# An antibody Fv against a helix-turn-helix regulator

The target is a bacterial helix-turn-helix transcriptional regulator.

Target sequence: MQQGHAELQARVVLAQNMRLLRAERSLSQEALADLAGLHRTYIGAIERGERNLSIDNVERIAIALGVHITRLFQETQTPEQKP

Starting Fv, numbered sequentially along each chain: VH: QVQLVQSGAEVKKPGASVKVSCKVSGYTITSLYMHWVRQAPGKGLEWMGGFITSDRKPIYAQKFQGRVTMTEDTSTDTAYMELSSLRSEDTAVYYCATVIINGDSLNYLDPWGQGTLVTVSS VL: QSVVTQPPSVSAAPGQKVTISCSGSSSNIKYTRVSWYQQLPGTAPKLLIYDDNKRPSGIPDRFSGSKSGTSATLGITGLQTGDEADYYCGTFDFKKLVWVFGGGTKLTVL

Predicted structure:
Amino acid sequence: MQQGHAELQARVVLAQNMRLLRAERSLSQEALADLAGLHRTYIGAIERGERNLSIDNVERIAIALGVHITRLFQETQTPEQKP
Amino acid sequence: QVQLVQSGAEVKKPGASVKVSCKVSGYTITSLYMHWVRQAPGKGLEWMGGFITSDRKPIYAQKFQGRVTMTEDTSTDTAYMELSSLRSEDTAVYYCATVIINGDSLNYLDPWGQGTLVTVSS
Amino acid sequence: QSVVTQPPSVSAAPGQKVTISCSGSSSNIKYTRVSWYQQLPGTAPKLLIYDDNKRPSGIPDRFSGSKSGTSATLGITGLQTGDEADYYCGTFDFKKLVWVFGGGTKLTVL
């Protein structure tokens, strides 16, 4: 699971943290998109690890979630993702 | 199926503490986020606190901050809520209930325990 | 906690329809999911609606939920005497990280 194109780990970590922080706040992807001023499909693509995004958009997401931008890249444990 | 079974009714004097247990069966307790909700006689539901964030540090409603402690024992899959410095207005039925977090579908309380009546009287 | 409001009571005859409103704000209902709970006399609350408008298995389709802006609505059609209960909406305040219940609505079936 740590192999392949894992050099782009920042996308994976961001996706995991976004799903977690959004879930903790009871926010849908649509709600987070609205709060961040982004399209809902863009949020979905980020959370699937499919999107290269600007640092400005990372900051918009952090502001919408009410967290410091560094929290989006902290190592987290997801209960549903453990092999 | 997940089931939540709570400890029995308690009668306490003002100034005492009460510790209500909630045993989880069907799941391990760390696979759930336990919350505690109380209901005074004839009144509505009042959220007391629970586990919300993945660091598993409980968050308490401001009204109970400093008087409530919520813990879990992973070896017995049992959650506990302890309320100290009891007053007559703490007379209520105390419920445990789970919050399920699964990415895109969020934040409902299901299932609920059967409730524990705590009566505070002199 | 009283920041999410419900009417204190509603009533209707068997077979009729009722709606129960739940009014909140942009820090809760507008952006978070709404759930509804039925509490029959002497029992624990029971999940009736989740994710604004979804029914758990075993809940009949005469119960429905909807949301618009900062307001959510529970609809009950084909009213039965067994529906006489207290009904609560629940939502999350995503800024304060707390659960919020509405004050509850007593449904009387005449």

All structures and binding outcomes here are computer predictions, not measurements.

## The heavy loops and light CDR1

The first variant combines heavy T53R with light Y31L. Heavy T53 rests against target E24, while light Y31 lies on target A31, D34 and L35 and hydrogen-bonds to D34. The pair is expected to hurt badly. No reliable pose emerges, so the loss cannot be traced to either swap.

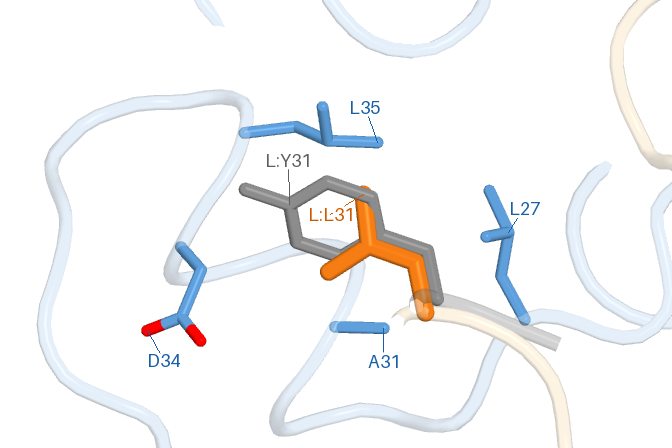
Light Y31L beside target L27, A31, D34 and L35, with the old side chain gray, the new one orange and the target blue. Throughout, dashed lines are the polar contacts of just the one model drawn; a bond that most other predictions lack is treated as absent in the text.

Heavy G103N/N107S alters CDR3, where G103 grazes target A23 and N107 packs against and hydrogen-bonds to target S26. These swaps are expected to help, and they enter the parent sequence. Heavy N103 finds no steady partner and S107 only brushes S26, but heavy L106 now reaches target E24. The loop may sit more comfortably, though the contacts do not clearly explain the gain.

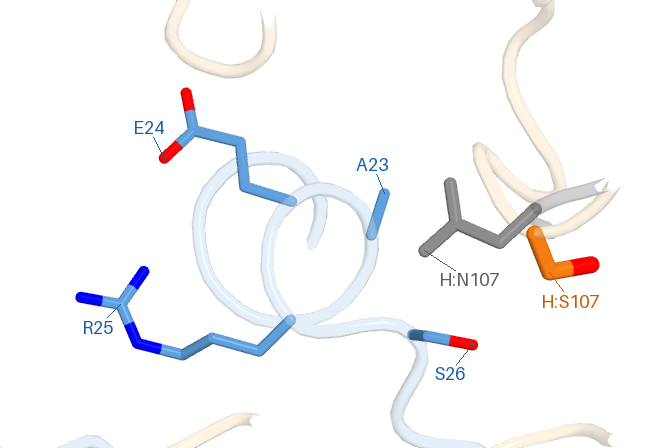
Heavy N107S near target A23, E24, R25 and S26.

Heavy D104Y replaces an aspartate that began in a salt bridge with target R22 but now scarcely meets it. The change is expected to hurt. The tyrosine does pack on target R19 and A23, yet this may not repay the loss of a negative charge near two arginines.

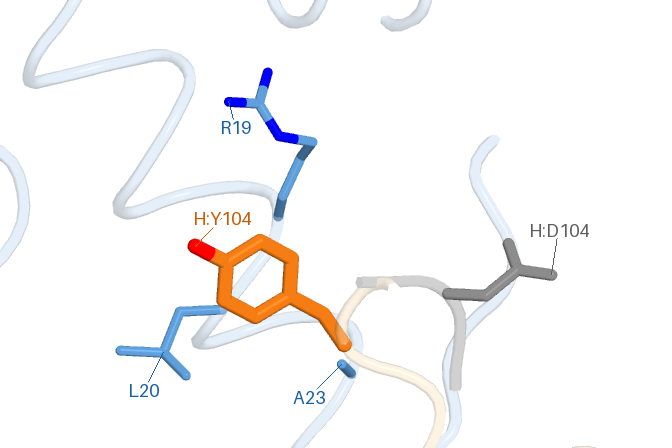
Heavy D104Y with target R19, L20 and A23, the old binder laid onto the new pose.

Light Y31V/L97Y changes the tyrosine over target A31, D34 and L35 and a CDR3 leucine that leans on target R25. A large loss of predicted binding follows. Light Y97 keeps R25, but V31 meets only target L27 and A31, and light F92 leaves target S26. The heavy chain gains contacts with target E24, P79 and Q81. Valine is probably too short to cover the tyrosine's patch, although either swap could contribute.

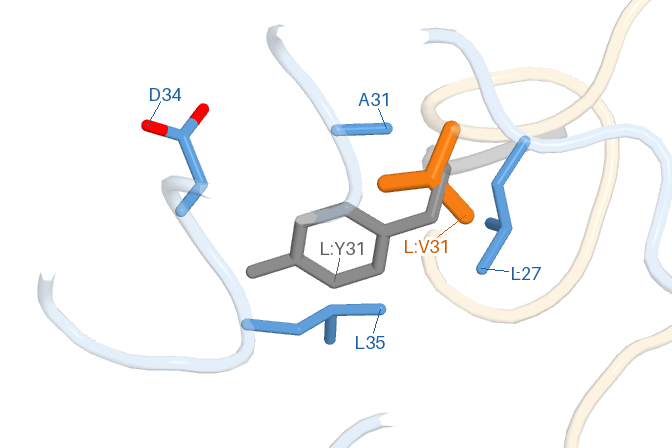
Light Y31V among target L27, A31, D34 and L35.

In heavy N102D/light T32L, the asparagine is barely within reach of target Q81 and the threonine sits against target S26. Together the swaps are expected to hurt severely. The complex cannot be placed with confidence, leaving open whether the added charge or the added bulk is responsible.

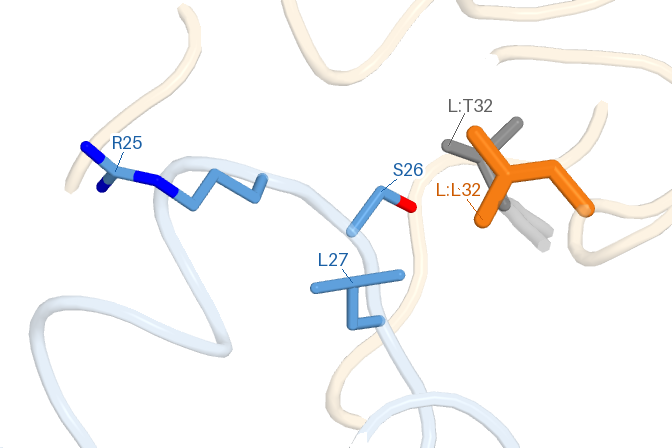
Light T32L next to target R25, S26 and L27.

Heavy L106F/light Y31N enlarges the leucine on target E24 and shortens the tyrosine on target A31, D34 and L35. This combination is expected to do considerable harm. Heavy F106 merely skims target S26, and light N31 makes only glancing contacts with S26, L27, A31 and L35. A small amide is plausibly a poor substitute for a broad ring, though its effect is not isolated.

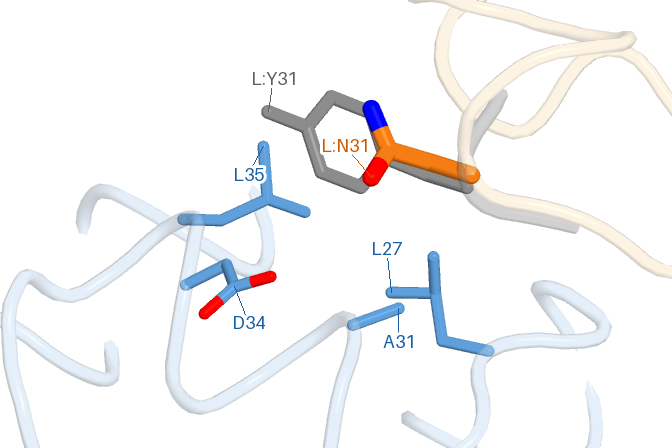
Light Y31N facing target L27, A31, D34 and L35.

Heavy Y27H/I101D concerns the edge of the site: Y27 has no steady target contact, and I101 just grazes target Q81. The model expects the pair to hurt greatly and offers no trustworthy pose. Such sparse contacts do not explain the result, but these residues may support the shapes of their loops.

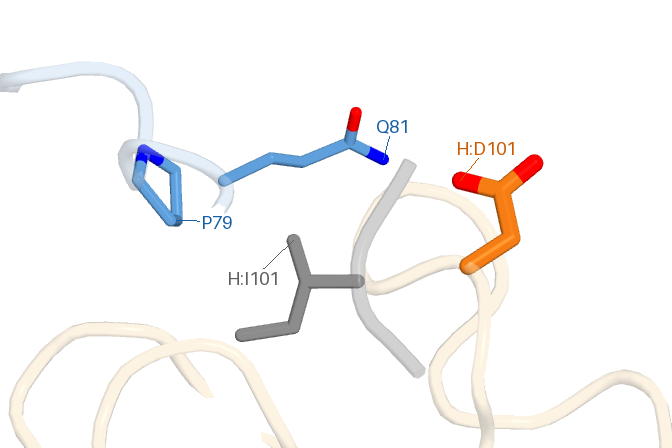
Heavy I101D near target P79 and Q81, the variant laid onto the earlier design's pose.

## The light chain around target R25 to L35

Light T32A/F92V trims two side chains that meet target S26, with F92 also covering target R25. The smaller pair is expected to help and is carried forward. Light V92 retains both partners, A32 lightly touches target R25, S26 and L27, and light R33 now packs on S26. Less bulk may let this target loop nestle closer. Light Y31 loses its hydrogen bond to target D34, which suggests that bond is dispensable.

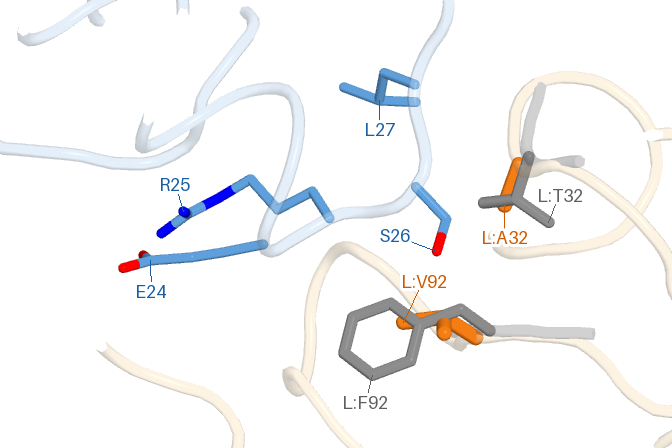
Light F92V and T32A around target E24, R25, S26 and L27.

Light Y31R, made alone, replaces the ring lying on target A31, D34 and L35. It is expected to hurt sharply. Arginine forms a salt bridge with D34 and keeps L35, but no longer packs on A31. An exposed ion pair, which competes with water, apparently cannot replace the tyrosine's fit.

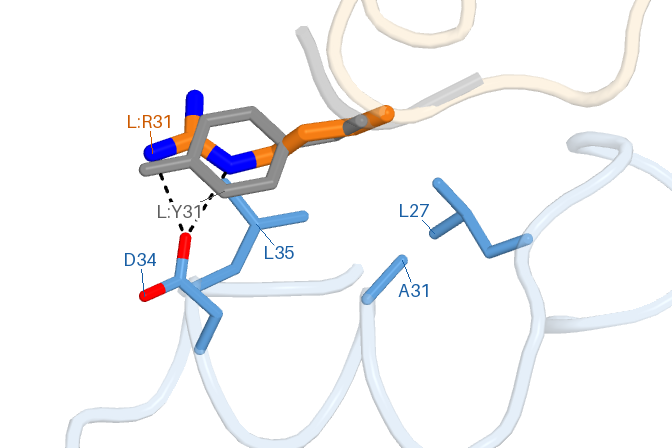
Light Y31R alongside target L27, A31, D34 and L35.

Light Y31D puts the opposite charge in place of the same ring on target A31, D34 and L35. Predicted binding falls steeply, and no dependable pose remains. Aspartate offers little nonpolar surface and would probably repel D34.

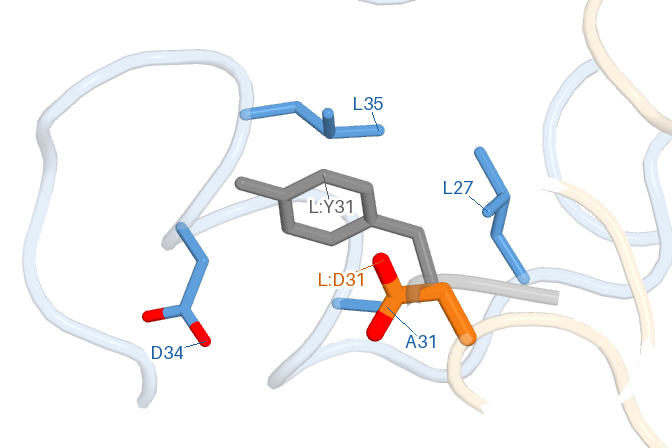
Light Y31D with target L27, A31, D34 and L35.

Light Y31W/A32K enlarges both that tyrosine and the neighboring alanine, which brushes target R25, S26 and L27. The two are expected to hurt a great deal. With the pose uncertain, crowding is only a guess, and either the wider ring or the long lysine could cause it.

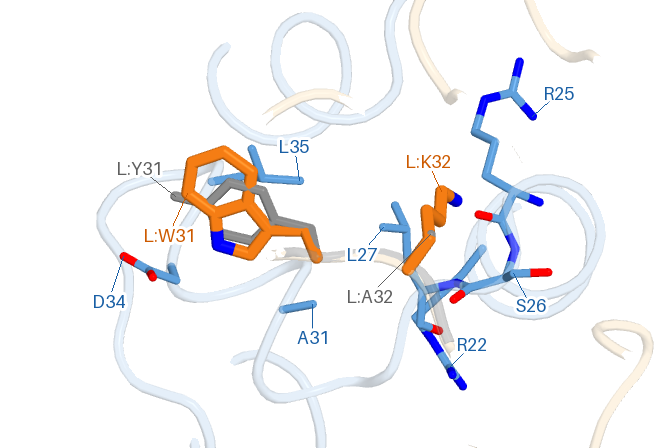
Light Y31W and A32K by target R22, R25, S26, L27, A31, D34 and L35, the variant laid onto the earlier design's pose.

Light Y31H/L97A places a smaller ring at the target's A31, D34 and L35 patch and shortens the leucine on target R25. Here too the swaps are expected to hurt heavily, and the model settles on no convincing arrangement. Both remove nonpolar surface, which may weaken two contact points at once.

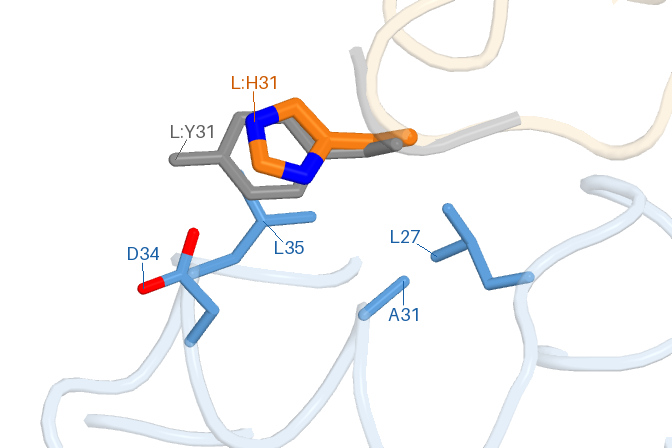
Light Y31H opposite target L27, A31, D34 and L35.

## Both chains along target R22 to S28

Heavy T53N/light V92I changes the threonine on target E24 and the valine on target R25 and S26. The variant is expected to hurt. Heavy N53 still meets E24, while light I92 keeps S26 but loses R25. Isoleucine may fit this spot less neatly than valine, though the asparagine could share the blame.

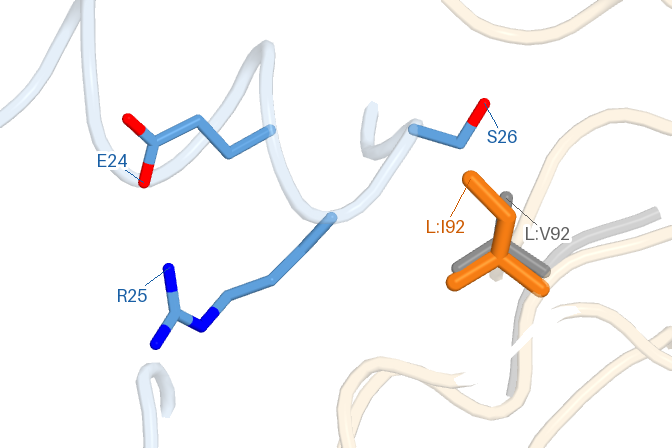
Light V92I against target E24, R25 and S26.

Heavy L106F/light R33I replaces a leucine on target A23 and E24 and an arginine close to the like-charged target R22. Light R33 also packs on target S26 and shares a backbone hydrogen bond with it. Predicted binding is essentially unchanged, and the parent sequence stays. Heavy F106 keeps the leucine's partners, and light I33 keeps the packing and the bond. Removing the charge brings no evident benefit, unless the other swap masks it.

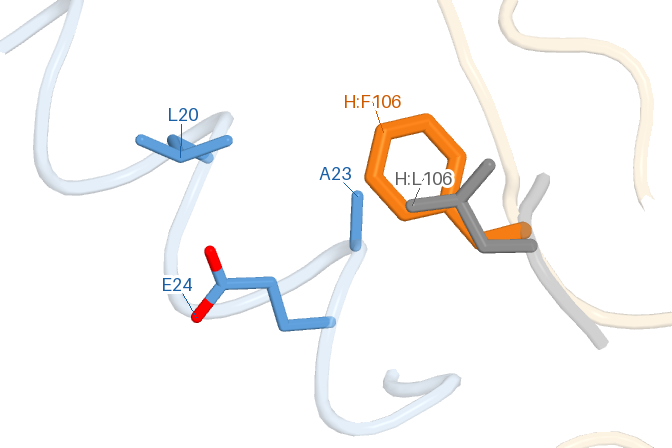
Heavy L106F beside target L20, A23 and E24.

Heavy T53I/light R33K revisits the threonine on target E24 and the arginine on target S26. These swaps are expected to hurt. Heavy I53 stays on E24, and light K33 holds the backbone bond but stops packing on S26. Heavy S54 gains hydrogen bonds to target E24 and R71, and light L97 reaches E24. With contacts both gained and lost, the cause is unclear.

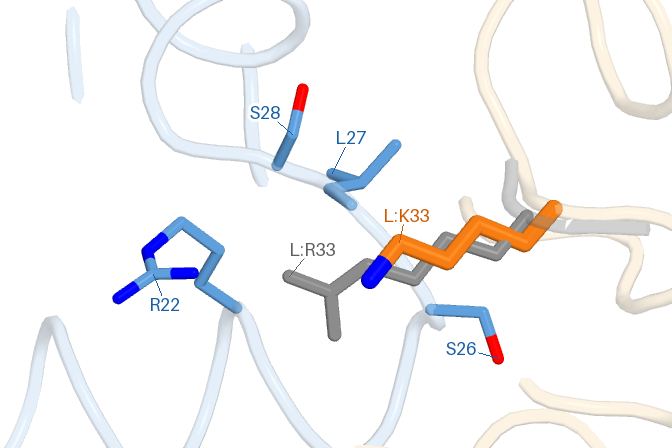
Light R33K near target R22, S26, L27 and S28.

Heavy L106G removes the side chain resting on target A23 and E24. This single swap is expected to help and joins the parent sequence. Glycine barely meets target S26, and light R33 no longer packs there. However, heavy I101 now rests on A23, while heavy N103 packs on target R22 and makes a backbone hydrogen bond with it. The freed space and added flexibility probably let CDR3 settle against the helix.

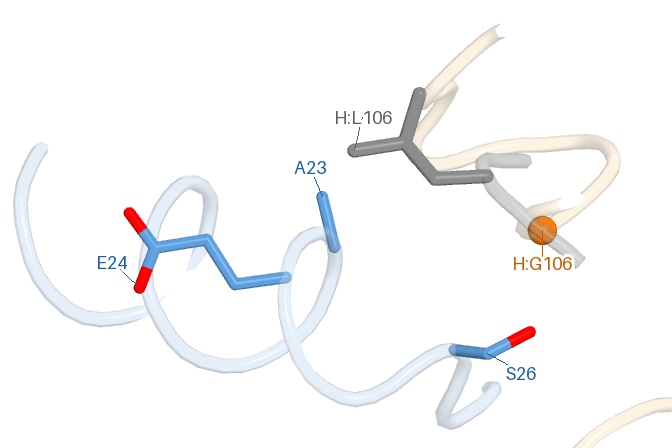
Heavy L106G with target A23, E24 and S26.

## The flanks of the site

Heavy Y27F/light F94T takes the hydroxyl from a tyrosine now touching target K82, and the ring from a phenylalanine spanning target R25, L27 and L35. The pair is expected to hurt substantially. Heavy F27 has no steady contact, light T94 retains only L27, and heavy N103 stops packing on target R22. Uncovering the nonpolar patch seems the likelier cause, although neither swap is tested alone.

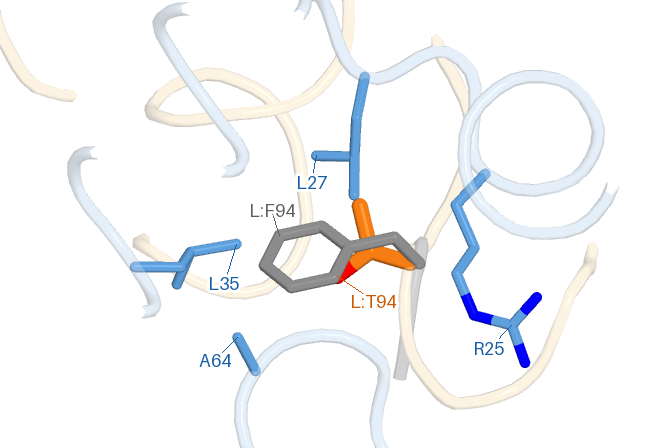
Light F94T among target R25, L27, L35 and A64.

Light Y31R/R33N replaces the tyrosine on target A31, D34 and L35, together with an arginine that now bonds to the backbone of target S26 and L27 and lies on S28, still near R22. A large drop in binding is predicted. Light R31 again pairs with D34 and touches L35, while N33 keeps only the S26 backbone bond. Heavy N103 loses its packing on R22, and contacts appear at target S26, E80 and Q81. Since Y31R is so costly alone, it could account for the result.

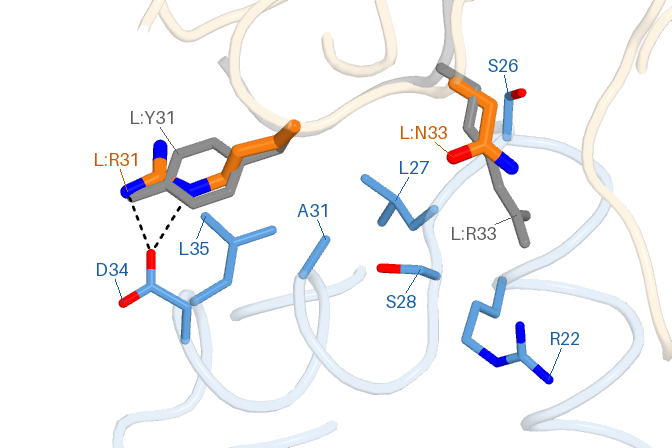
Light Y31R and R33N with target R22, S26, L27, S28, A31, D34 and L35.

## What the target wants from a binder

The best design carries heavy G103N/L106G/N107S and light T32A/F92V. Its modelled interface is confident, and it is expected to bind far better than the starting Fv.

Its sequence: VH: QVQLVQSGAEVKKPGASVKVSCKVSGYTITSLYMHWVRQAPGKGLEWMGGFITSDRKPIYAQKFQGRVTMTEDTSTDTAYMELSSLRSEDTAVYYCATVIINNDSGSYLDPWGQGTLVTVSS VL: QSVVTQPPSVSAAPGQKVTISCSGSSSNIKYARVSWYQQLPGTAPKLLIYDDNKRPSGIPDRFSGSKSGTSATLGITGLQTGDEADYYCGTVDFKKLVWVFGGGTKLTVL

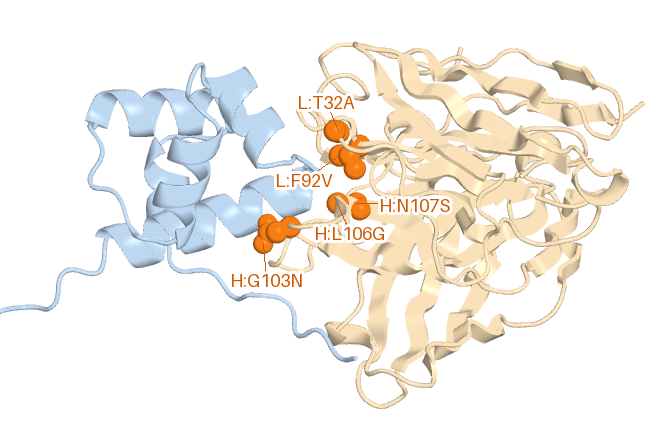
The whole final complex, target pale blue and binder pale orange, with side chains that differ from the start as orange spheres.

The predictions favor aromatic cover around target L35: tyrosine at light 31 across A31, D34 and L35, and phenylalanine at light 94 across R25, L27 and L35. Every variant replacing either ring is expected to hurt greatly, though only light Y31R and Y31D are tested alone.

Around target R25 and S26, the predictions favor compact residues, namely light A32, light V92 and heavy S107, each introduced with a partner swap. Light L97 adds nonpolar packing on R25. Light 33 supplies a backbone bond to S26 that survives several side chains.

Along the helix from target R19 to E24, the favored arrangement is glycine at heavy 106, leaving room for heavy I101 on A23 and heavy N103 on R19 and R22. Small polar heavy T53 and S54 meet E24, and aspartate is preferred to tyrosine at heavy 104. Heavy Y27 and Y33 touch the target's tail at K82 and P79.

The predictions argue against trading light Y31 for a charge, even one that makes a salt bridge, and more tentatively against long side chains at light 32. They also caution against adding bulk merely to gain contacts, since this target appears to reward a close fit of the loops.